# Designing a minibinder against a cyanobacterial thermonuclease family protein

The target is a thermonuclease family protein from Cyanophyceae, possibly a single domain of it.

Target sequence: MKISFVLIAMLLTSCQAAPRSIETGLVTRVTSGQTIEVRLNSQIQTVSLLGVEAPDPRQQPWANQAKQRLQELIEGQIVRLEFAPIESTSYRSALVWLDRAFVNEQLIEEGLVLVRSNVLSPYDDRLAHAQEKARILGQGIWNPSQPMRQTPTQFRTQAAS

Starting binder: NFLSQFEGPDKERARKLFEVLYEAFEDGDEDVLKTLLPDEEDRKEFKAIMRAYENGEDADEEAYRFMKRVYAIHRHRFDQFDQ

The predicted pose of the binder on its target:
């Protein structure tokens, strides 16, 4: 029996990045295509969906479409949240799961939100693939008959000038 | 590999389009196939190419011609946020 295979497996499992906190909570309110209020330990917290960029509220109808779909998916549901390590004191960002459904990915795949490019998670490649599928299939933001013509960042930059 | 004949950004974009088509073929997702290939003859041609590869045949020339034509139809989807 090769001792090195067992030792390599044990070493690989012990060599890891900072742990993500995993919590379960009731989604009490969806406030945008990327922001939810969740009851966690008897407190309501505002949580942002990690790795997504929802349309700006002024980018209609895409902003409302994203919000409404997220409401349909998870409002009033118990979700599992995998929180990013805290980098800011103001808010938390999470990967959100309803049962086996990866909600962040599902919104991207339906073309309701964009991938946020500066986020590190174990799902970055999966989220990028979901966006390319949504683009190729012409879903939501990518609909050739009614495309969102600016990213939310481009829109805000132009609106501020 | 038939994708080697594409140049520049078209190579990666054609690859992604092929991946979506191939995934739909593998999963039996006819709704995706009909969305990307609305013409029944295009769906038949794509499936014939995939079956040729499954049979160990060299279908690279057929695959390249097919993807060149189909990518041209969908190419505009990749330009949406260009400044």
């Amino acid at each position: 029996m090769k001792i090195s295979f067992v030792l390599i497996a044990m070493l690989l499992t012990s060599c890891q990045a900072a742990p993500r906190s995993i919590e379960t909570g009731l989604v009490t309110r969806v406030t945008s295509g990327q922001t939810i209020e969740v009851r966690l330990n008897s407190q309501i917290q505002t949580v942002s969906l990690l790795g997504v960029e929802a349309p700006d509220p002024r980018q209609q109808p895409w902003a409302n479409q994203a919000k409404q779909r997220l409401q349909e998916l998870i409002e009033g549901q118990i979700v599992r949240l995998e929180f990013a390590p805290i980098e800011s004191t103001s808010y938390r960002s999470a990967l959100v799961w309803l049962d086996r459904a990866f909600v962040n990915e599902q919104l991207i795949e339906e073309g309701l939100v964009l991938v946020r490019s500066n986020v590190l998670s174990p799902y970055d490649d999966r989220l990028a693939h979901a966006q390319e599928k949504a683009r190729i299939l012409g879903q939501g933001i990518w609909n050739p008959s009614q495309p969102m013509r600016q990213t939310p960042t481009q829109f805000r930059t132009q609106a501020a000038s | 590999n038939f994708l080697s004949q594409f140049e520049g950004p078209d190579k990666e974009r054609a690859r992604k389009l092929f991946e979506v088509l191939y995934e739909a073929f593998e999963d039996g997702d006819e709704d995706v196939l009909k969305t990307l290939l609305p013409d029944e003859e295009d769906r038949k041609e794509f499936k014939a190419i995939m079956r040729a590869y499954e049979n160990g045949e060299d279908a690279d020339e057929e695959a390249y011609r097919f993807m060149k034509r189909v990518y041209a139809i969908h190419r505009h989807r990749f330009d949406q946020f260009d400044q």

All structures and binding outcomes here are computed predictions, and none has been measured.

## The binder's C-terminal end and helical face

Round 1 combines L36F and F81K, and the variant's predicted affinity is far below the starting binder's. Originally, binder Leu36 in helix 2 rests against target Ile136 and Leu137, while Phe81, in the C-terminal loop, nestles among target Leu114, Trp142 and Met148 through Thr151. The variant has no reliable pose. Crowding at 36 or a charge in the largely nonpolar pocket around 81 could be responsible.

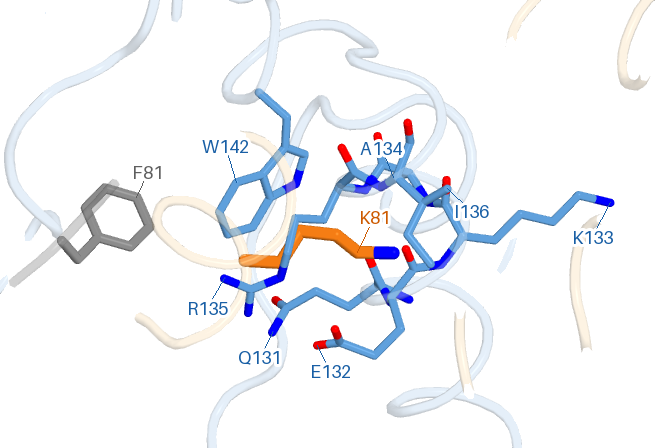
F81K near target Arg135, Ile136 and Trp142, with the variant overlaid on the earlier pose; the old side chain is gray, the new one orange and target residues blue. Dashes in these pictures mark polar contacts in a single prediction; the text goes by what most predictions agree on, which may be fewer bonds.

Once E19D and R77K are made in round 2, the predicted interaction strengthens. Binder position 19 only grazes target His129 as glutamate and makes no lasting contact as aspartate. In helix 4, Lys77 keeps the arginine's packing and backbone hydrogen bond with target Ile136 but no longer leans on Arg135. These contacts do not explain the gain. The pair is carried forward as the parent sequence.

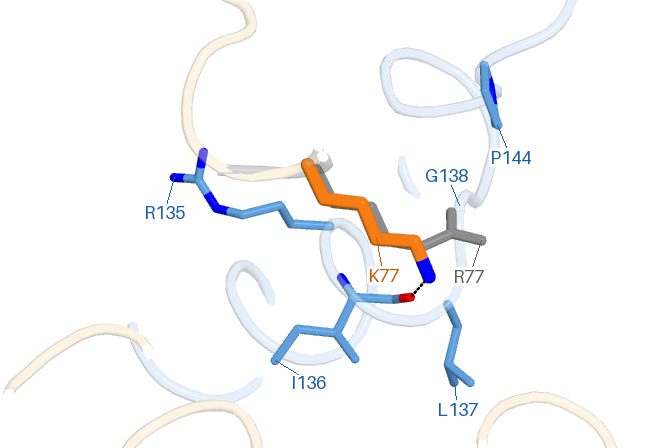
R77K beside target Arg135, Ile136 and Leu137.

Engineered into the parent sequence in round 3, E23Y leaves modelled binding about the same. The binder's helix 1 trades a salt bridge to target Lys133 for tyrosine packing against target His129. The two interactions may be of similar worth, and Glu23 stays.

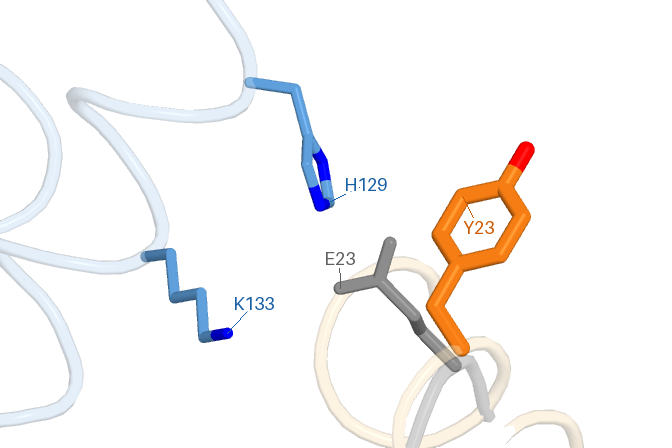
E23Y with target His129 and Lys133.

Round 4 pairs K77R with Q80S, for a large loss of predicted affinity. Arg77 touches target Ile136 much as lysine does. Binder Gln80 hydrogen-bonds to the target backbone at Ile141 and Met148, whereas serine keeps only the packing on Trp142, presumably because it is too short. Binder Leu17 also loses Ile136. The missing bonds are a plausible cause, though neither swap is isolated here.

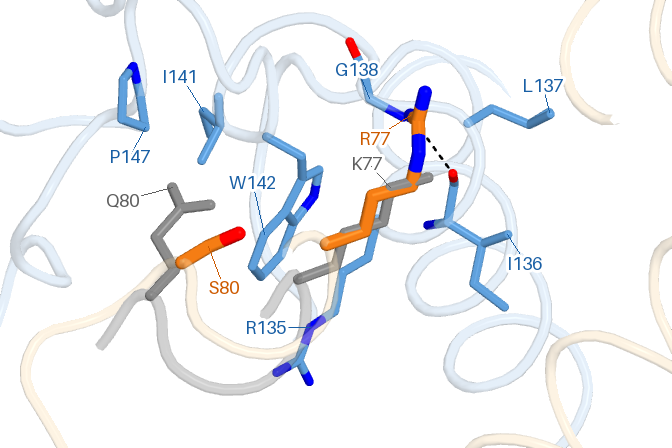
Q80S and K77R near target Ile136, Ile141 and Trp142.

## Around the contact surface

If R13N and A72K are introduced, as in round 5, the target is expected to find the binder a tighter partner. Neither binder position, in helices 1 and 4 respectively, touches the target consistently before or after, so contacts offer no explanation. Both swaps join the parent sequence.

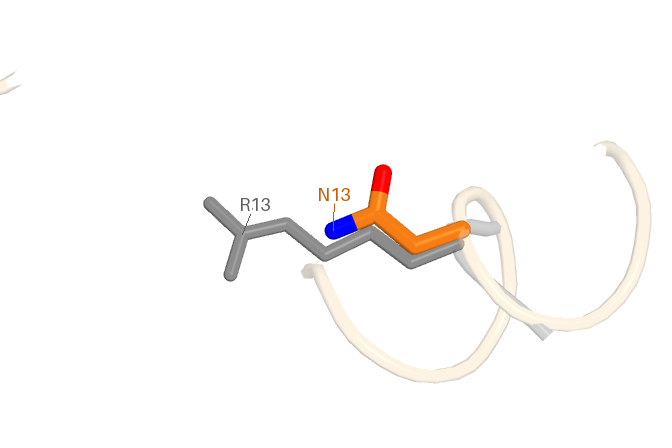
R13N, with no target residue near enough to draw.

Round 6 brings K16R and F81L, and computed affinity falls below that of the parent sequence. Binder Arg16 preserves the lysine's packing and salt bridge with target Glu132. Leu81 stays in the pocket but loses target Thr151 and the backbone hydrogen bond to Gln154, while neighboring Gln80 changes hydrogen-bond partners. The visible disturbance centers on the leucine, but that does not establish it as the cause. Both swaps are dropped.

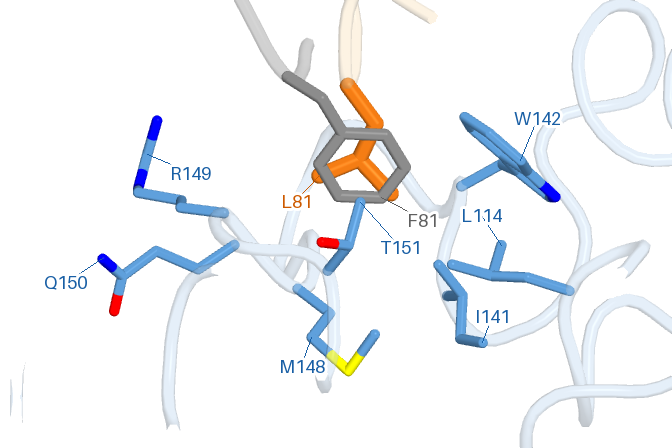
F81L among target Leu114, Trp142 and Met148 through Thr151.

## Helices 1 and 4 along target residues 129 to 136

With K77R made alone in round 7, the modelled interaction weakens. Arginine keeps the hydrogen bond to the target's Ile136 backbone and adds packing against target Arg135, so extra contact need not help. Bringing two positive groups together might carry a cost in this setting. Lys77 stays, and the result suggests it contributed in round 2.

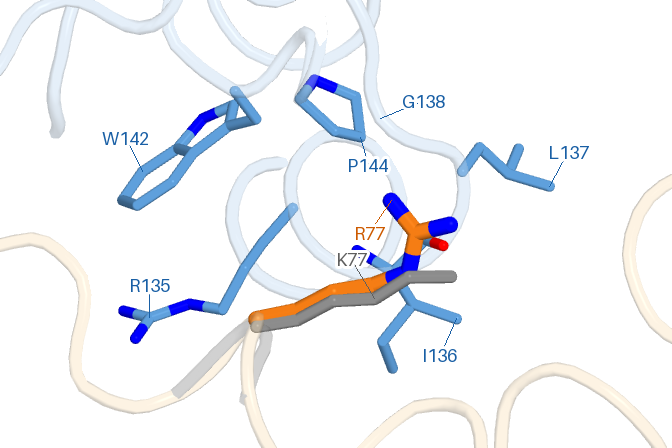
K77R beside target Arg135 and Ile136.

Placed in the parent sequence in round 8, E23P loosens predicted binding. Binder Glu23 here packs against and hydrogen-bonds to target His129, besides pairing with Lys133. Proline keeps none of this, and binder Leu17 slips off target Ile136. Unlike tyrosine, proline offers no substitute contact and may distort helix 1, so it is discarded.

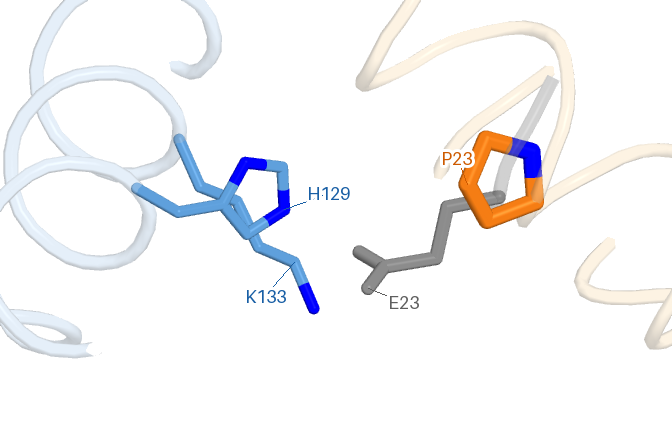
E23P opposite target His129 and Lys133.

In round 9, F78Y with F81Y gives a steep drop in computed affinity. Binder Tyr78 still lies against target Arg135 and Ile136. Tyr81 occupies the pocket and hydrogen-bonds to the target's Met148 backbone, though the bond to Gln154 disappears. Burying a hydroxyl costs its interactions with water, which may go unrepaid at either site. Both phenylalanines stay.

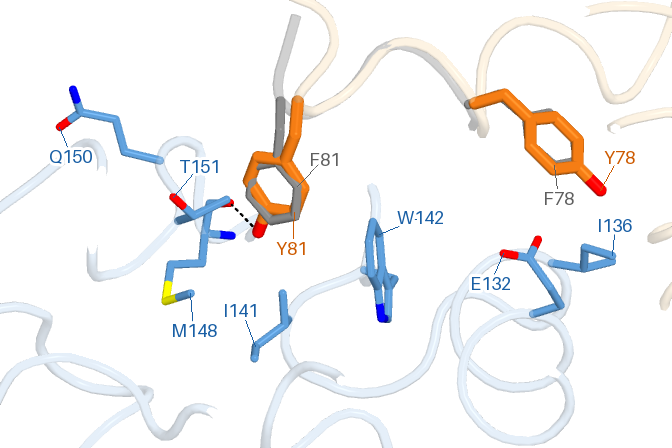
F81Y and F78Y with target Ile136, Trp142, Met148 and Thr151.

Given L17R and K77R in round 10, the binder is expected to be a much looser partner. Binder Leu17 and Lys77 both touch target Ile136 in the parent sequence, but the variant cannot be placed reliably. Since K77R alone does less damage, a charge replacing the hydrophobic Leu17 probably adds to the loss. Neither swap is kept.

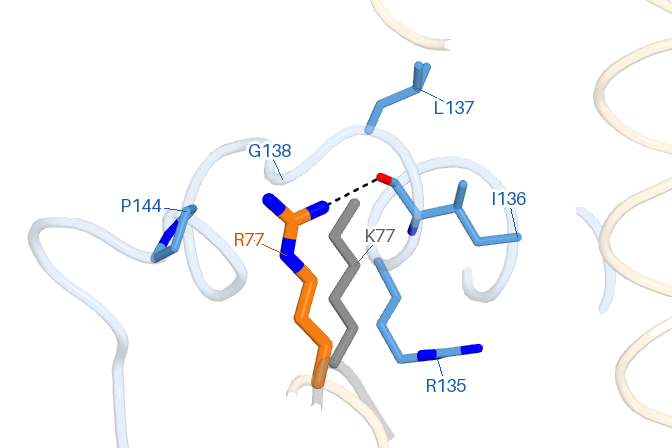
K77R near target Arg135, Ile136 and Leu137.

Round 11 makes H74Y, and predicted affinity rises above that of the parent sequence. Binder His74, in helix 4, has no consistent target contact, whereas tyrosine reaches Ile136. Binder Lys77 also adjusts, giving up its hydrogen bond to Ile136 and meeting target Arg135 through packing and a backbone hydrogen bond. The larger ring probably helps by covering more of the hydrophobic isoleucine. Tyr74 enters the parent sequence.

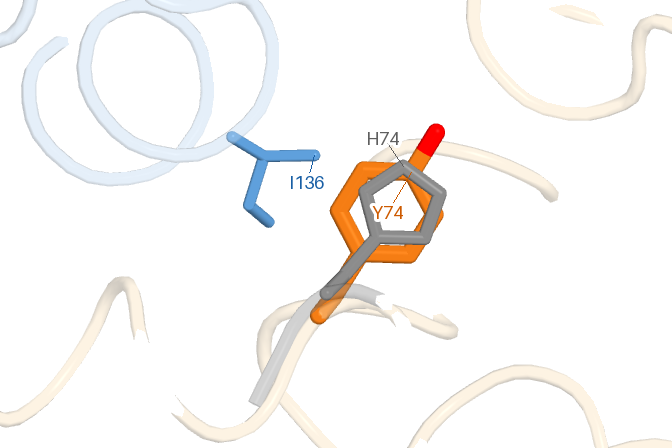
H74Y next to target Ile136.

Once K16E is made in round 12, the modelled interaction is severely undermined. Binder Lys16 forms a salt bridge with target Glu132, although it also sits near the positive Arg135. Glutamate reverses this, pairing with Arg135 and facing a like charge in Glu132. Binder Val32 and Thr35 also lose target Leu137. The Glu132 pairing appears to matter more, and lysine stays.

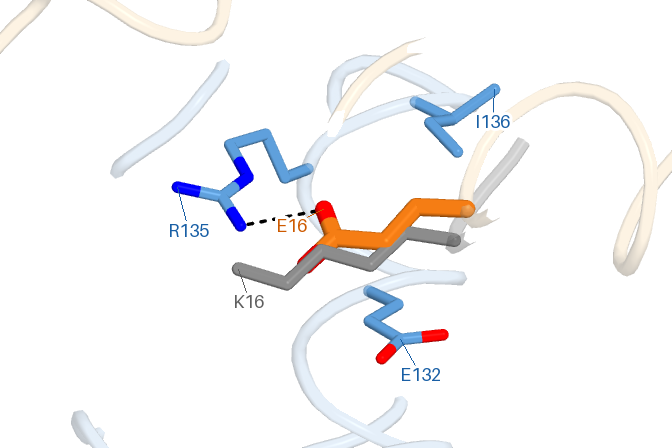
K16E near target Glu132, Arg135 and Ile136.

Introduced together in round 13, E23D and F78Y greatly loosen predicted binding. The shorter binder Asp23 keeps a hydrogen bond to target His129 but loses the packing there and the salt bridge to Lys133. Tyr78 holds target Arg135 but leaves Ile136. Both variants carrying F78Y fare badly, which casts suspicion on it without isolating it. The parent sequence is unchanged.

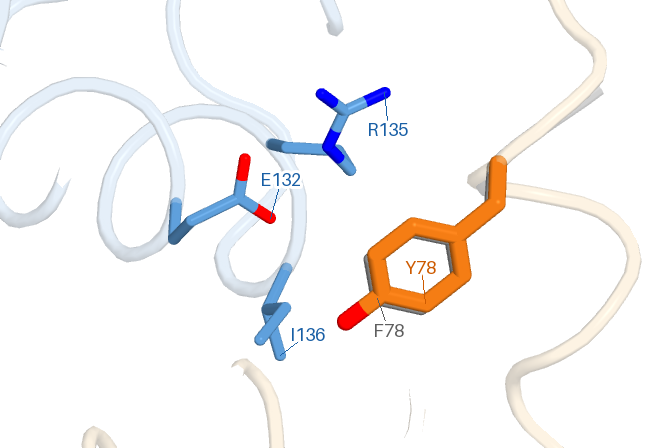
F78Y beside target Glu132, Arg135 and Ile136.

Round 14 combines E41D and K77R, with roughly no change in computed affinity. Binder position 41, in helix 3, makes no lasting target contact either way. Arg77 adds a hydrogen bond to the target's Ile136 backbone, while binder Tyr74 loses its packing on that residue. These changes may cancel. Any penalty for arginine thus seems to depend on the surrounding sequence, and neither swap is adopted.

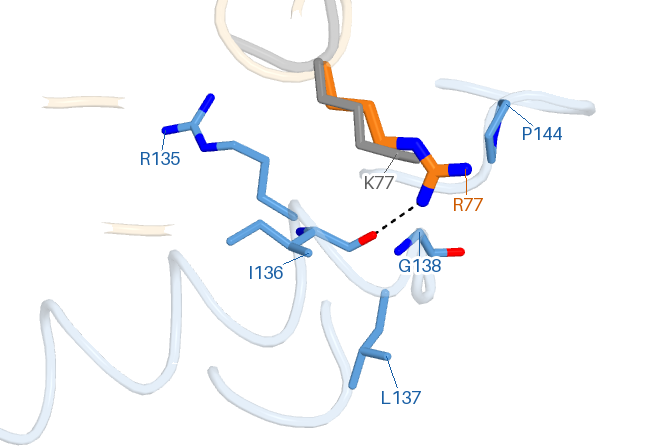
K77R with target Arg135, Ile136 and Leu137.

## The Trp142 pocket and Glu132

With F81L alone in round 15, the target is expected to find the binder an essentially unchanged partner. Leucine keeps target Leu114, Trp142, Arg149 and Gln150 but loses Met148, Thr151 and Gln154. Binder Gln80 shifts its hydrogen bonds from target Ile141 and Met148 to Arg135 and Trp142. A smaller hydrophobic group evidently can serve. This points toward K16R in round 6, although Tyr74 was absent then. Phe81 is retained.

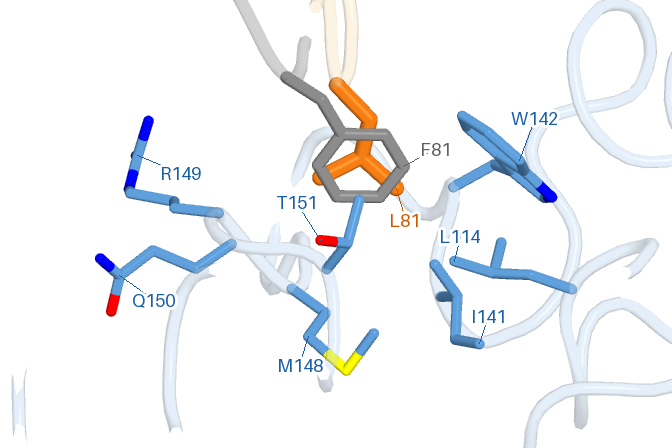
F81L among target Leu114, Trp142, Arg149 and Gln150.

Round 16 makes K16G, and predicted affinity is far lower than for the parent sequence, with no dependable pose. Glycine removes the binder side chain that packs and pairs with target Glu132, and it may also destabilize helix 1. Relieving the like charge near target Arg135 apparently does not compensate, so Lys16 stays.

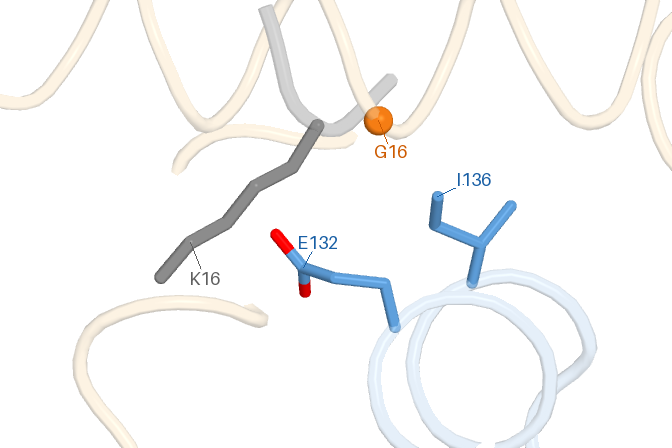
K16G opposite target Glu132 and Ile136.

Once F81H is made in round 17, the modelled interaction is much weaker. Binder His81 loses the pocket altogether and only brushes target Arg135, while Gln80 loses its bond to target Ile141 and Phe78 its packing on Arg135. Since leucine is tolerated and histidine is not, hydrophobicity seems to matter more here than a ring. The swap is rejected.

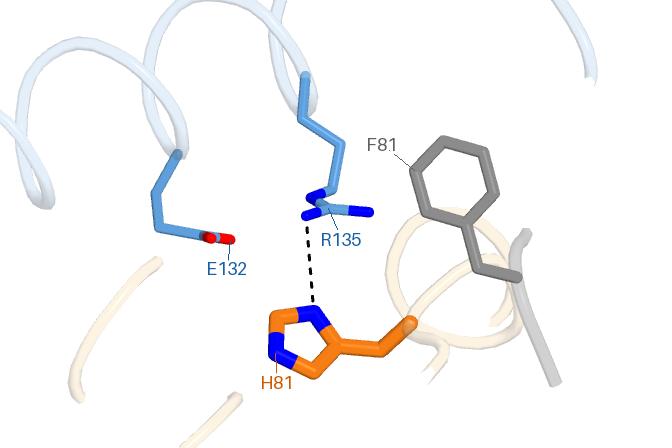
F81H near target Glu132 and Arg135, with the old binder overlaid on the new pose.

## What the target wants

The best design is the parent sequence from round 11, carrying R13N, E19D, A72K, H74Y and R77K. It has a confidently modelled interface and is predicted to bind far better than the starting binder.

Final binder: NFLSQFEGPDKENARKLFDVLYEAFEDGDEDVLKTLLPDEEDRKEFKAIMRAYENGEDADEEAYRFMKRVYKIYRHKFDQFDQ

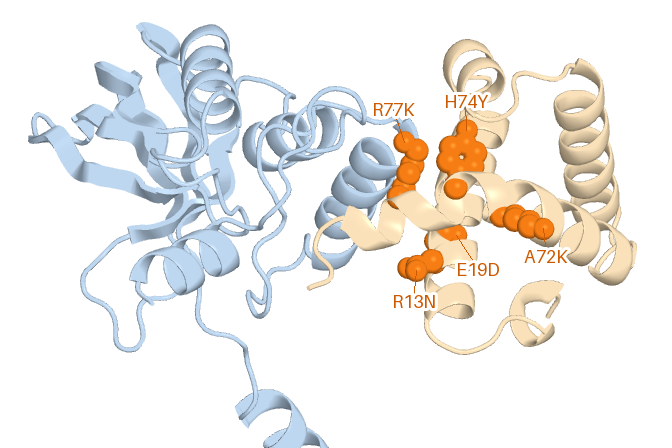
The final complex, with the target pale blue, the binder pale orange and side chains changed from the start shown as orange spheres.

The predictions favor a hydrophobic cover over target Ile136 and Leu137, supplied by binder Leu17, Val20, Val32, Thr35, Leu36, Tyr74 and Phe78. Tyr74 is the only gain traced to a single swap. Variants with arginine at 17, phenylalanine at 36 or tyrosine at 78 fare badly, though each carries a second swap.

In the pocket around target Trp142, they favor phenylalanine or leucine at binder position 81. Histidine is disfavored, and lysine and tyrosine appear only in unsuccessful pairs. Beside it, Gln80 seems worth keeping for its reach to the target backbone. At 77, lysine is the safer choice, with arginine tolerated in one setting.

Along binder helix 1, the predictions favor Lys16 opposite target Glu132, with no charge reversal or glycine there. Position 23 is best filled by a side chain long enough to engage target His129 or Lys133, such as glutamate or tyrosine, and proline should be avoided.